User: The target is a HicA family addiction module toxin from unclassified Candidatus Riflebacteria, possibly a single domain of it.

Target sequence: MTKVPRITAKELISVLEKMGFKQIRQTGSHRIFRNEHGVRATVPDHPGKIIHPKIIKTILQDTDLQLEDFIKLI

Starting minibinder sequence: SRYTKRDLDRFLDFLKREIRRHPRRFKRNFPRYKRKFERILNDVARRMGGSGSSSSGSESSDDVATDDDITAFKNELYYLESAVEEL

Predicted complex (target, then binder):
Amino acid sequence: MTKVPRITAKELISVLEKMGFKQIRQTGSHRIFRNEHGVRATVPDHPGKIIHPKIIKTILQDTDLQLEDFIKLI
Amino acid sequence: SRYTKRDLDRFLDFLKREIRRHPRRFKRNFPRYKRKFERILNDVARRMGGSGSSSSGSESSDDVATDDDITAFKNELYYLESAVEEL
Repeated sequence: MTKVPRITAKELISVLEKMGFKQIRQTGSHRIFRNEHGVRATVPDHPGKIIHPKIIKTILQDTDLQLEDFIKLI
Repeated sequence: SRYTKRDLDRFLDFLKREIRRHPRRFKRNFPRYKRKFERILNDVARRMGGSGSSSSGSESSDDVATDDDITAFKNELYYLESAVEEL
């Protein structure tokens, strides 16, 4: 049973970039990422703040990523 | 009622100020604030790509939400919920 990681926006963005996501837009404090298949991920960028676990879960669901694979890229 | 993205932005700003300035009152009122936020969010989401899309000067980019904006608003509510739990 693998727990959702406690990471910052900087760490999450690094993982998304390793997975081929690029920032395409920004809305307020949120950065919008997209990969070559058109999958989007919305990242709250509050510097230094741990991203809310529900947001990590939403991103994993939207990107169809396995938590274990995601953790390996942190 | 007819709410815009700007209305939701303004309400979110109010909520952020209220929790900072009056945290105990905010915690007490939060169930009501959350219901109102969700009602406005749903209204805004319903209109974001539908027949009501704007091409006139009466609606600006601040009034029209995208899917990304809706997700961002939901994320901010998660942070407020977590903050209330800490009070």

All structures and effects here are computed, from comparisons of predicted interfaces, and none is measured. What does E76A do to the binder?

Advisor: Predicted affinity falls sharply. Glu76, in the binder's third helix, hydrogen bonds to target Ser29 and His46 and rests against His30. With alanine there, the binder cannot be placed reliably, which suggests that this polar patch needs more than a methyl group. The starting design remains the parent sequence.

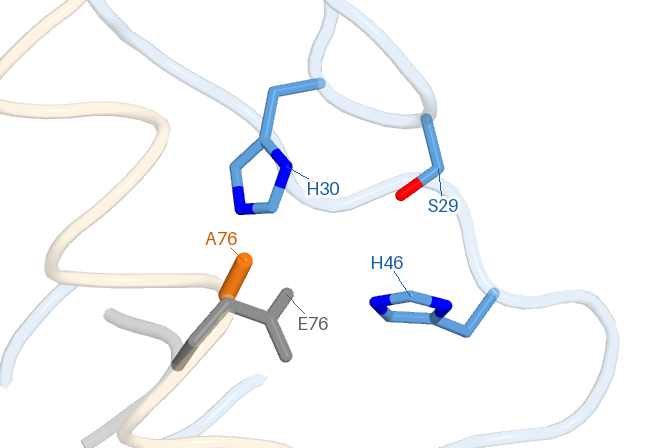
E76A beside target Ser29, His30 and His46, with the old side chain gray, the new one orange and the target's residues blue. Only one of the repeated predictions is pictured each time, with dashes for its possible hydrogen bonds; a bond that most other predictions lack is treated as absent in the text.

User: What about D69W+Y78N+Y79S?

Advisor: There is a large fall in predicted affinity, and the binding mode becomes uncertain. In the parent's third helix, Asp69 forms a salt bridge with target Arg25 and a hydrogen bond with Thr27. Tyr78 and Tyr79 cover target His52 and Ile55, with Tyr78 also reaching Lys54. A charge and both rings disappear together, so no single substitution can be blamed.

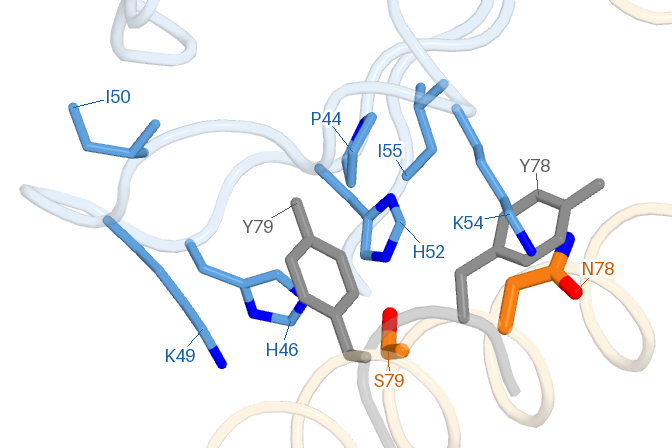
Y78N and Y79S laid onto the parent's pose, near target Pro44, His46, His52, Lys54 and Ile55.

User: How does T66V+N75D+E76T fare?

Advisor: Predicted affinity drops steeply, with no dependable model of the complex. Thr66, in the loop before the third helix, hydrogen bonds to target Arg25, which valine's side chain cannot do. Asn75 and Glu76 both contact target His30, so that part of the interface is altered too. The effects cannot be separated.

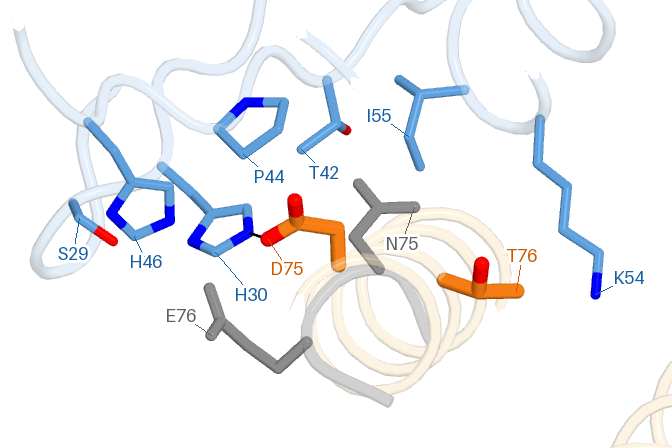
N75D and E76T near target Ser29, His30, His46 and Ile55.

User: And N75E on its own?

Advisor: Predicted affinity falls. Asn75 hydrogen bonds to target His30 and fits against both that ring and Ile55. Glutamate is longer and charged, which may suit a spot beside hydrophobic isoleucine poorly, though its placement is too uncertain to confirm this.

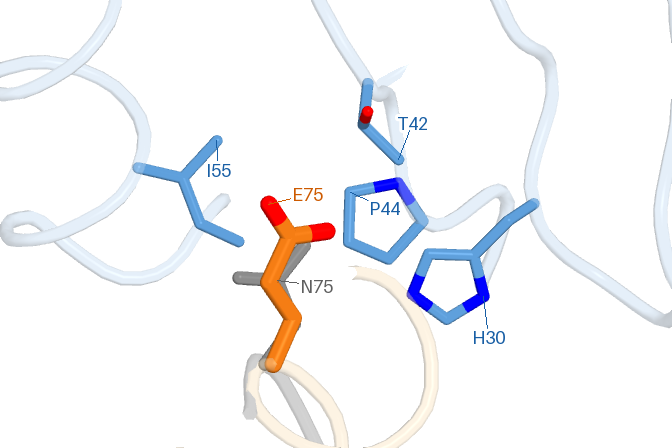
N75E among target His30, Thr42, Pro44 and Ile55.

User: What happens with I19L+D43S+Y79E?

Advisor: The design loses much of its predicted affinity, and its position on the target is unresolved. Binder Ile19 and Asp43, in the first and second helices, make no lasting target contact, although they could matter to the fold. Tyr79 lies against target Pro44, His46, Lys49, His52 and Ile55. Which substitution is responsible stays open.

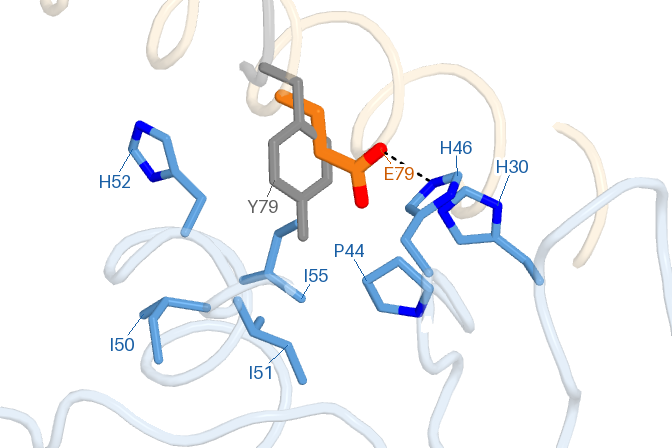
Y79E near target Pro44, His46, His52 and Ile55.

User: What does N75L do?

Advisor: It lowers predicted affinity greatly and leaves no trustworthy arrangement of the chains. Leucine might complement target Ile55, but it is bulkier than asparagine and cannot hydrogen bond to target His30. Taken with N75E, this suggests that the site prefers a compact, neutral, polar side chain.

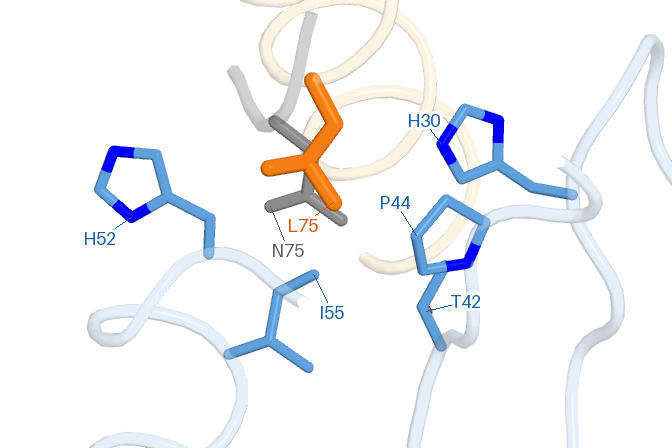
N75L among target His30, Pro44, His52 and Ile55.

User: How about T66D+Y79E+S82G?

Advisor: Predicted affinity rises, and this becomes the parent sequence. Asp66 turns the hydrogen bond with target Arg25 into a salt bridge. Glu79 gives up tyrosine's broad coverage but stays against target Ile55 and hydrogen bonds to His46, a bond that binder Glu76 loses. Gly82, like the serine, only grazes target His52, while binder Tyr78 no longer rests on it.

The added negative charge plausibly suits this basic surface, but the credit cannot be divided. Y79E also appears with I19L+D43S, so the accompanying substitutions evidently matter.

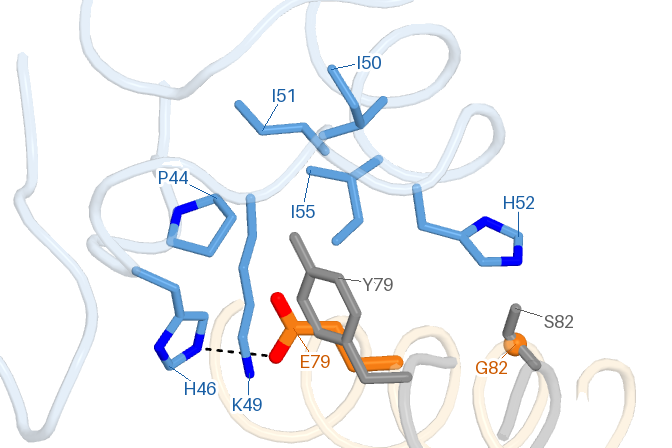
Y79E and S82G near target Pro44, His46, His52 and Ile55.

User: What does Y78L do to that parent?

Advisor: Predicted affinity falls a long way. Binder Tyr78 lies across target Lys54 and Ile55, whereas leucine keeps only the Lys54 contact. Hydrophobicity alone seems insufficient, and the ring's reach and flat face are probably what let it span both.

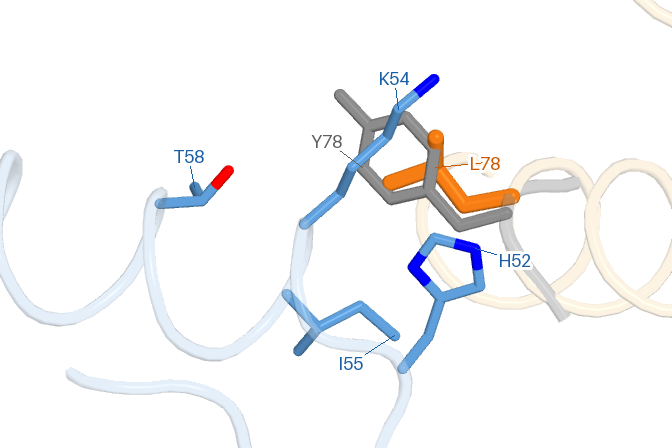
Y78L beside target His52, Lys54, Ile55 and Thr58.

User: And E76D?

Advisor: This raises predicted affinity and is carried into the parent sequence. Glu76 rests against target His30, while the shorter Asp76 only skims Ser29 and His30. Binder Asn75 also loses its hydrogen bond to His30. The contacts do not explain the gain, though keeping the charge on a smaller side chain may ease the fit.

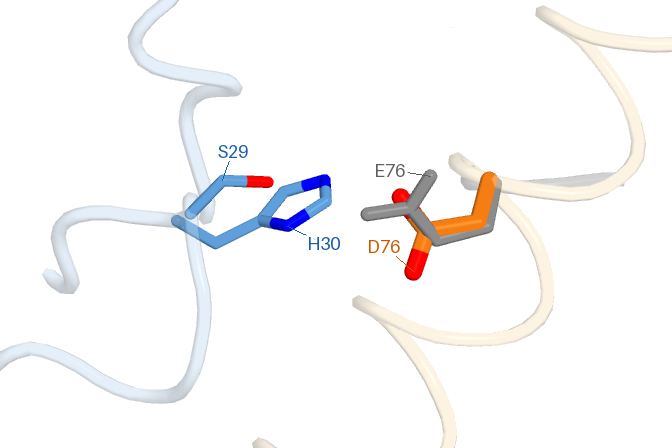
E76D beside target Ser29 and His30.

User: What is the effect of T71L?

Advisor: A steep fall in predicted affinity. Both threonine and leucine at this third-helix position touch Thr42 in the target's sheet. The design even gains a salt bridge from binder Asp68 to target Arg34 and a hydrogen bond from binder Asp76 to target His30. These contacts do not account for the loss, but leucine may be too bulky to seat the helix well.

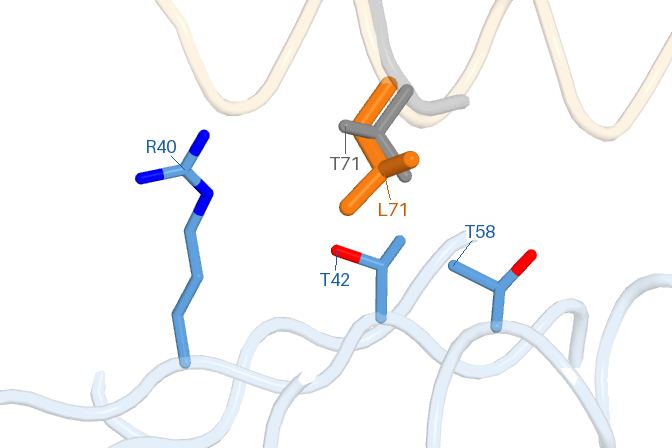
T71L near target Arg40, Thr42 and Thr58.

User: What about Y78S?

Advisor: Predicted affinity is far lower. Serine loses the ring's contacts with target Lys54 and Ile55, and the binder shifts. Its Thr71 leaves target Thr42, and its Asn75 leaves target His30 and Ile55. Binder Asp9 and Leu12 now meet target Gly28, while binder Lys5 comes close to the like charge of target Arg25. Tyr78 therefore appears to hold the whole helix in place.

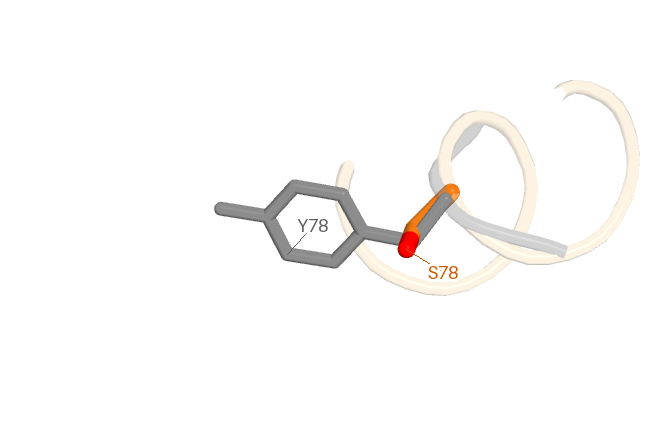
Y78S with the old binder laid onto the new pose, where no target residue is near enough to be drawn.

User: How does I19L+D66T+D76E turn out?

Advisor: Predicted affinity declines sharply. Thr66 reduces the salt bridge with target Arg25 to a hydrogen bond, Glu76 hydrogen bonds to target Ser29 and rests against His30, and binder Leu19 stays clear of the target. Undoing T66D and E76D fits the earlier results, but an effect of I19L on the fold cannot be excluded.

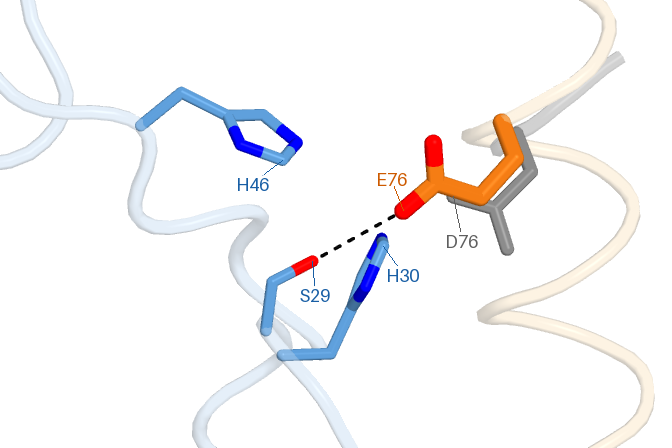
D76E beside target Ser29, His30 and His46.

User: And D68Q+D76N+Y78H?

Advisor: The fall in predicted affinity is large, and the model settles on no reliable complex. Asp68, in the third helix, forms salt bridges with target Arg25 and Arg40 and touches Ile32. This design neutralizes both it and Asp76, and puts a smaller, more polar ring in place of Tyr78. Any of these could contribute.

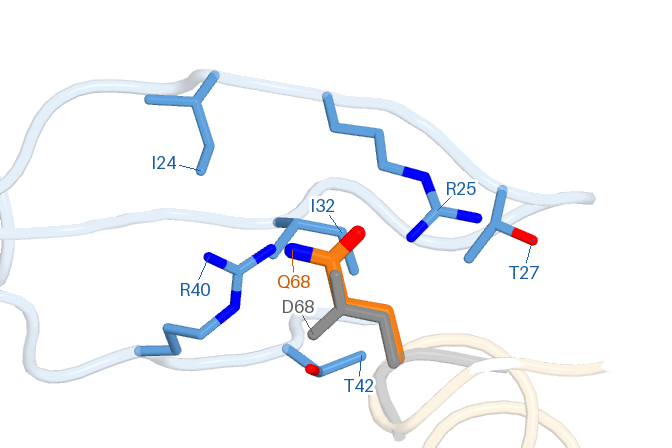
D68Q laid onto the parent's pose, near target Arg25, Ile32 and Arg40.

User: What does G82D do?

Advisor: Predicted affinity drops heavily, and the binder's placement becomes doubtful. Gly82 makes only glancing contact with target His52, so the old contacts explain little. Serine and glycine are both accommodated here, which suggests that aspartate is too large, or that its charge is unwelcome near binder Glu79 and Glu81.

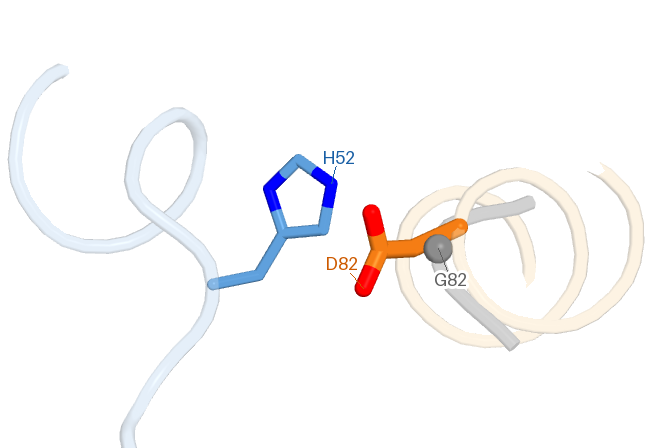
G82D beside target His52.

User: What about D68N alone?

Advisor: It brings a large fall in predicted affinity. Asparagine still touches target Ile32 and hydrogen bonds to Arg40, but the salt bridges to Arg25 and Arg40 are gone. Since the two side chains are nearly the same shape, the negative charge is very likely what this position supplies.

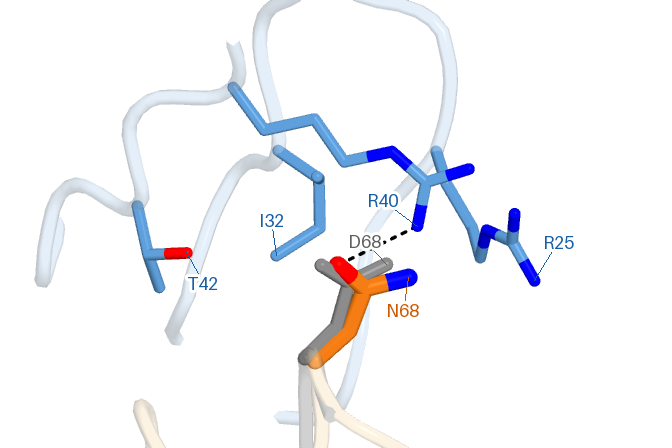
D68N among target Arg25, Ile32, Arg40 and Thr42.

User: And D69E?

Advisor: Predicted affinity rises, so the parent sequence takes on Glu69. It keeps the salt bridge with target Arg25 and loses aspartate's hydrogen bond to target Thr27. No new contact explains the gain, although the longer side chain may meet the arginine at a better angle.

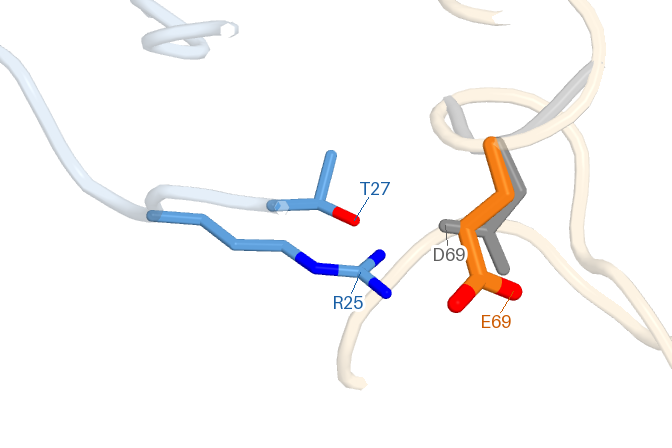
D69E beside target Arg25 and Thr27.

User: How does G50A+S55A+S60A compare?

Advisor: Predicted affinity is essentially unchanged, and the parent sequence stays as it is. These binder positions lie in the long, glycine- and serine-rich loop before the third helix. They have no persistent target contact before or after, which probably explains why alanine makes so little difference.

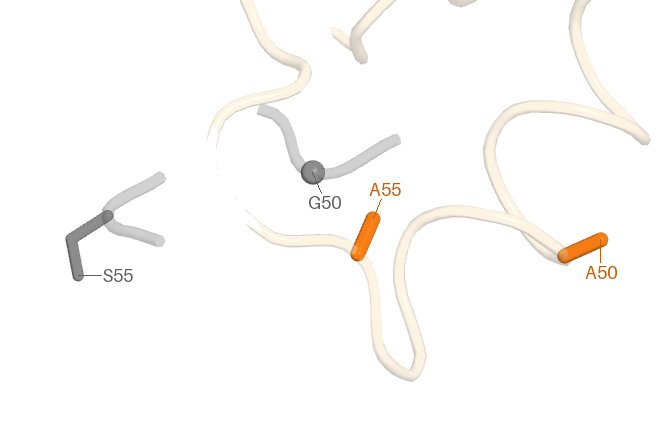
G50A and S55A with the old binder laid onto the new pose, and no target residue near enough to be drawn.

User: What happens with Y78A?

Advisor: Predicted affinity falls steeply. Alanine gives up target Lys54 and Ile55 and merely brushes His52. Binder Glu81 also loses its salt bridge with target Lys54, and a new contact between binder Glu69 and target Thr27 does not compensate. Beyond covering this patch, the tyrosine may help position the lysine for Glu81.

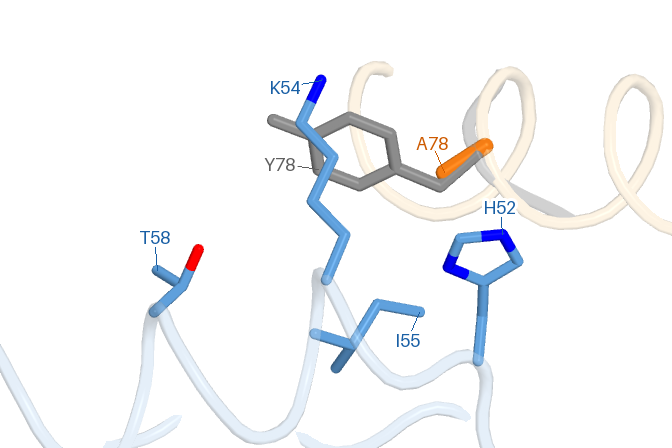
Y78A near target His52, Lys54, Ile55 and Thr58.

User: And S51M+T71S+E81I?

Advisor: Predicted affinity ends up much lower. Binder Met51 stays away from the target in its loop. Ser71 keeps its contact with target Thr42, adds a hydrogen bond to it and touches Arg40, but Ile81 loses the salt bridge with target Lys54.

Along the target's sheet, binder Asp68 gains a salt bridge with Arg34, and binder Asn75 bonds to the Thr42 backbone. Farther along the helix, Tyr78 leaves target Ile55, and Glu79 leaves target Pro44 and His46. Loosening at that end may outweigh the gains, though no substitution is isolated.

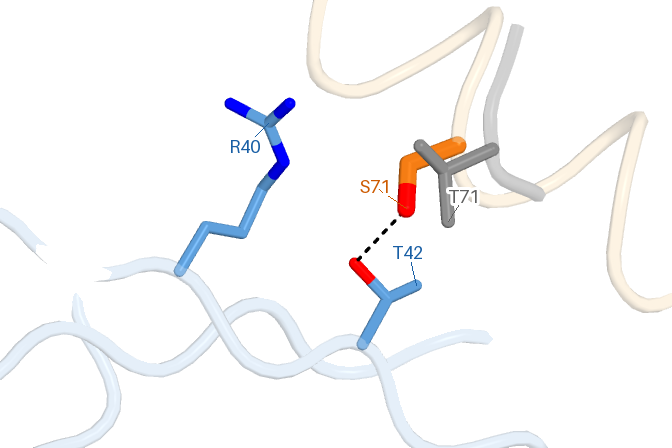
T71S beside target Arg40 and Thr42.

User: Which design is best overall?

Advisor: It is the one carrying T66D+D69E+E76D+Y79E+S82G. Its predicted affinity is far above that of the starting design, and its interface is modelled with confidence.

Final sequence: SRYTKRDLDRFLDFLKREIRRHPRRFKRNFPRYKRKFERILNDVARRMGGSGSSSSGSESSDDVADDDEITAFKNDLYELEGAVEEL

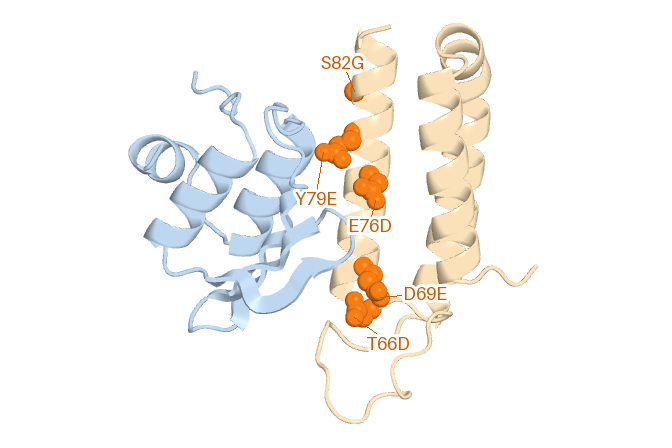
The whole final complex, with the target pale blue, the binder pale orange and the side chains that differ from the start shown as orange spheres.

User: What does this target want from a binder?

Advisor: The predictions favor an acidic helix laid across the target's sheet and reaching its Lys54 and Ile55. At one end, binder Asp66, Asp68 and Glu69 gather around target Arg25, with Asp68 also pairing with Arg40. Position 68 needs its charge, and glutamate is preferred to aspartate at 69.

In the middle, they favor compact side chains on the binder: Thr71 against target Thr42, Ala72 against His30, Asn75 between His30 and Ile55, and the short, acidic Asp76 near Ser29.

At the other end, binder Tyr78 spans target Lys54 and Ile55, and none of the replacements tried matches it. Beside it, binder Glu79 hydrogen bonds to target His46 and touches Pro44 and Ile55, and binder Glu81 pairs with target Lys54. The evidence for Asp66, Glu79, Glu81 and Gly82 comes only in part from single substitutions, or solely from combined ones, so those preferences are less certain.

The predictions argue against neutralizing Asp68, shrinking Tyr78, or putting leucine at 71, leucine or glutamate at 75, alanine at 76 or aspartate at 82. Extra contacts or extra negative charge alone do not ensure higher predicted affinity, and each side chain also has to fit its place.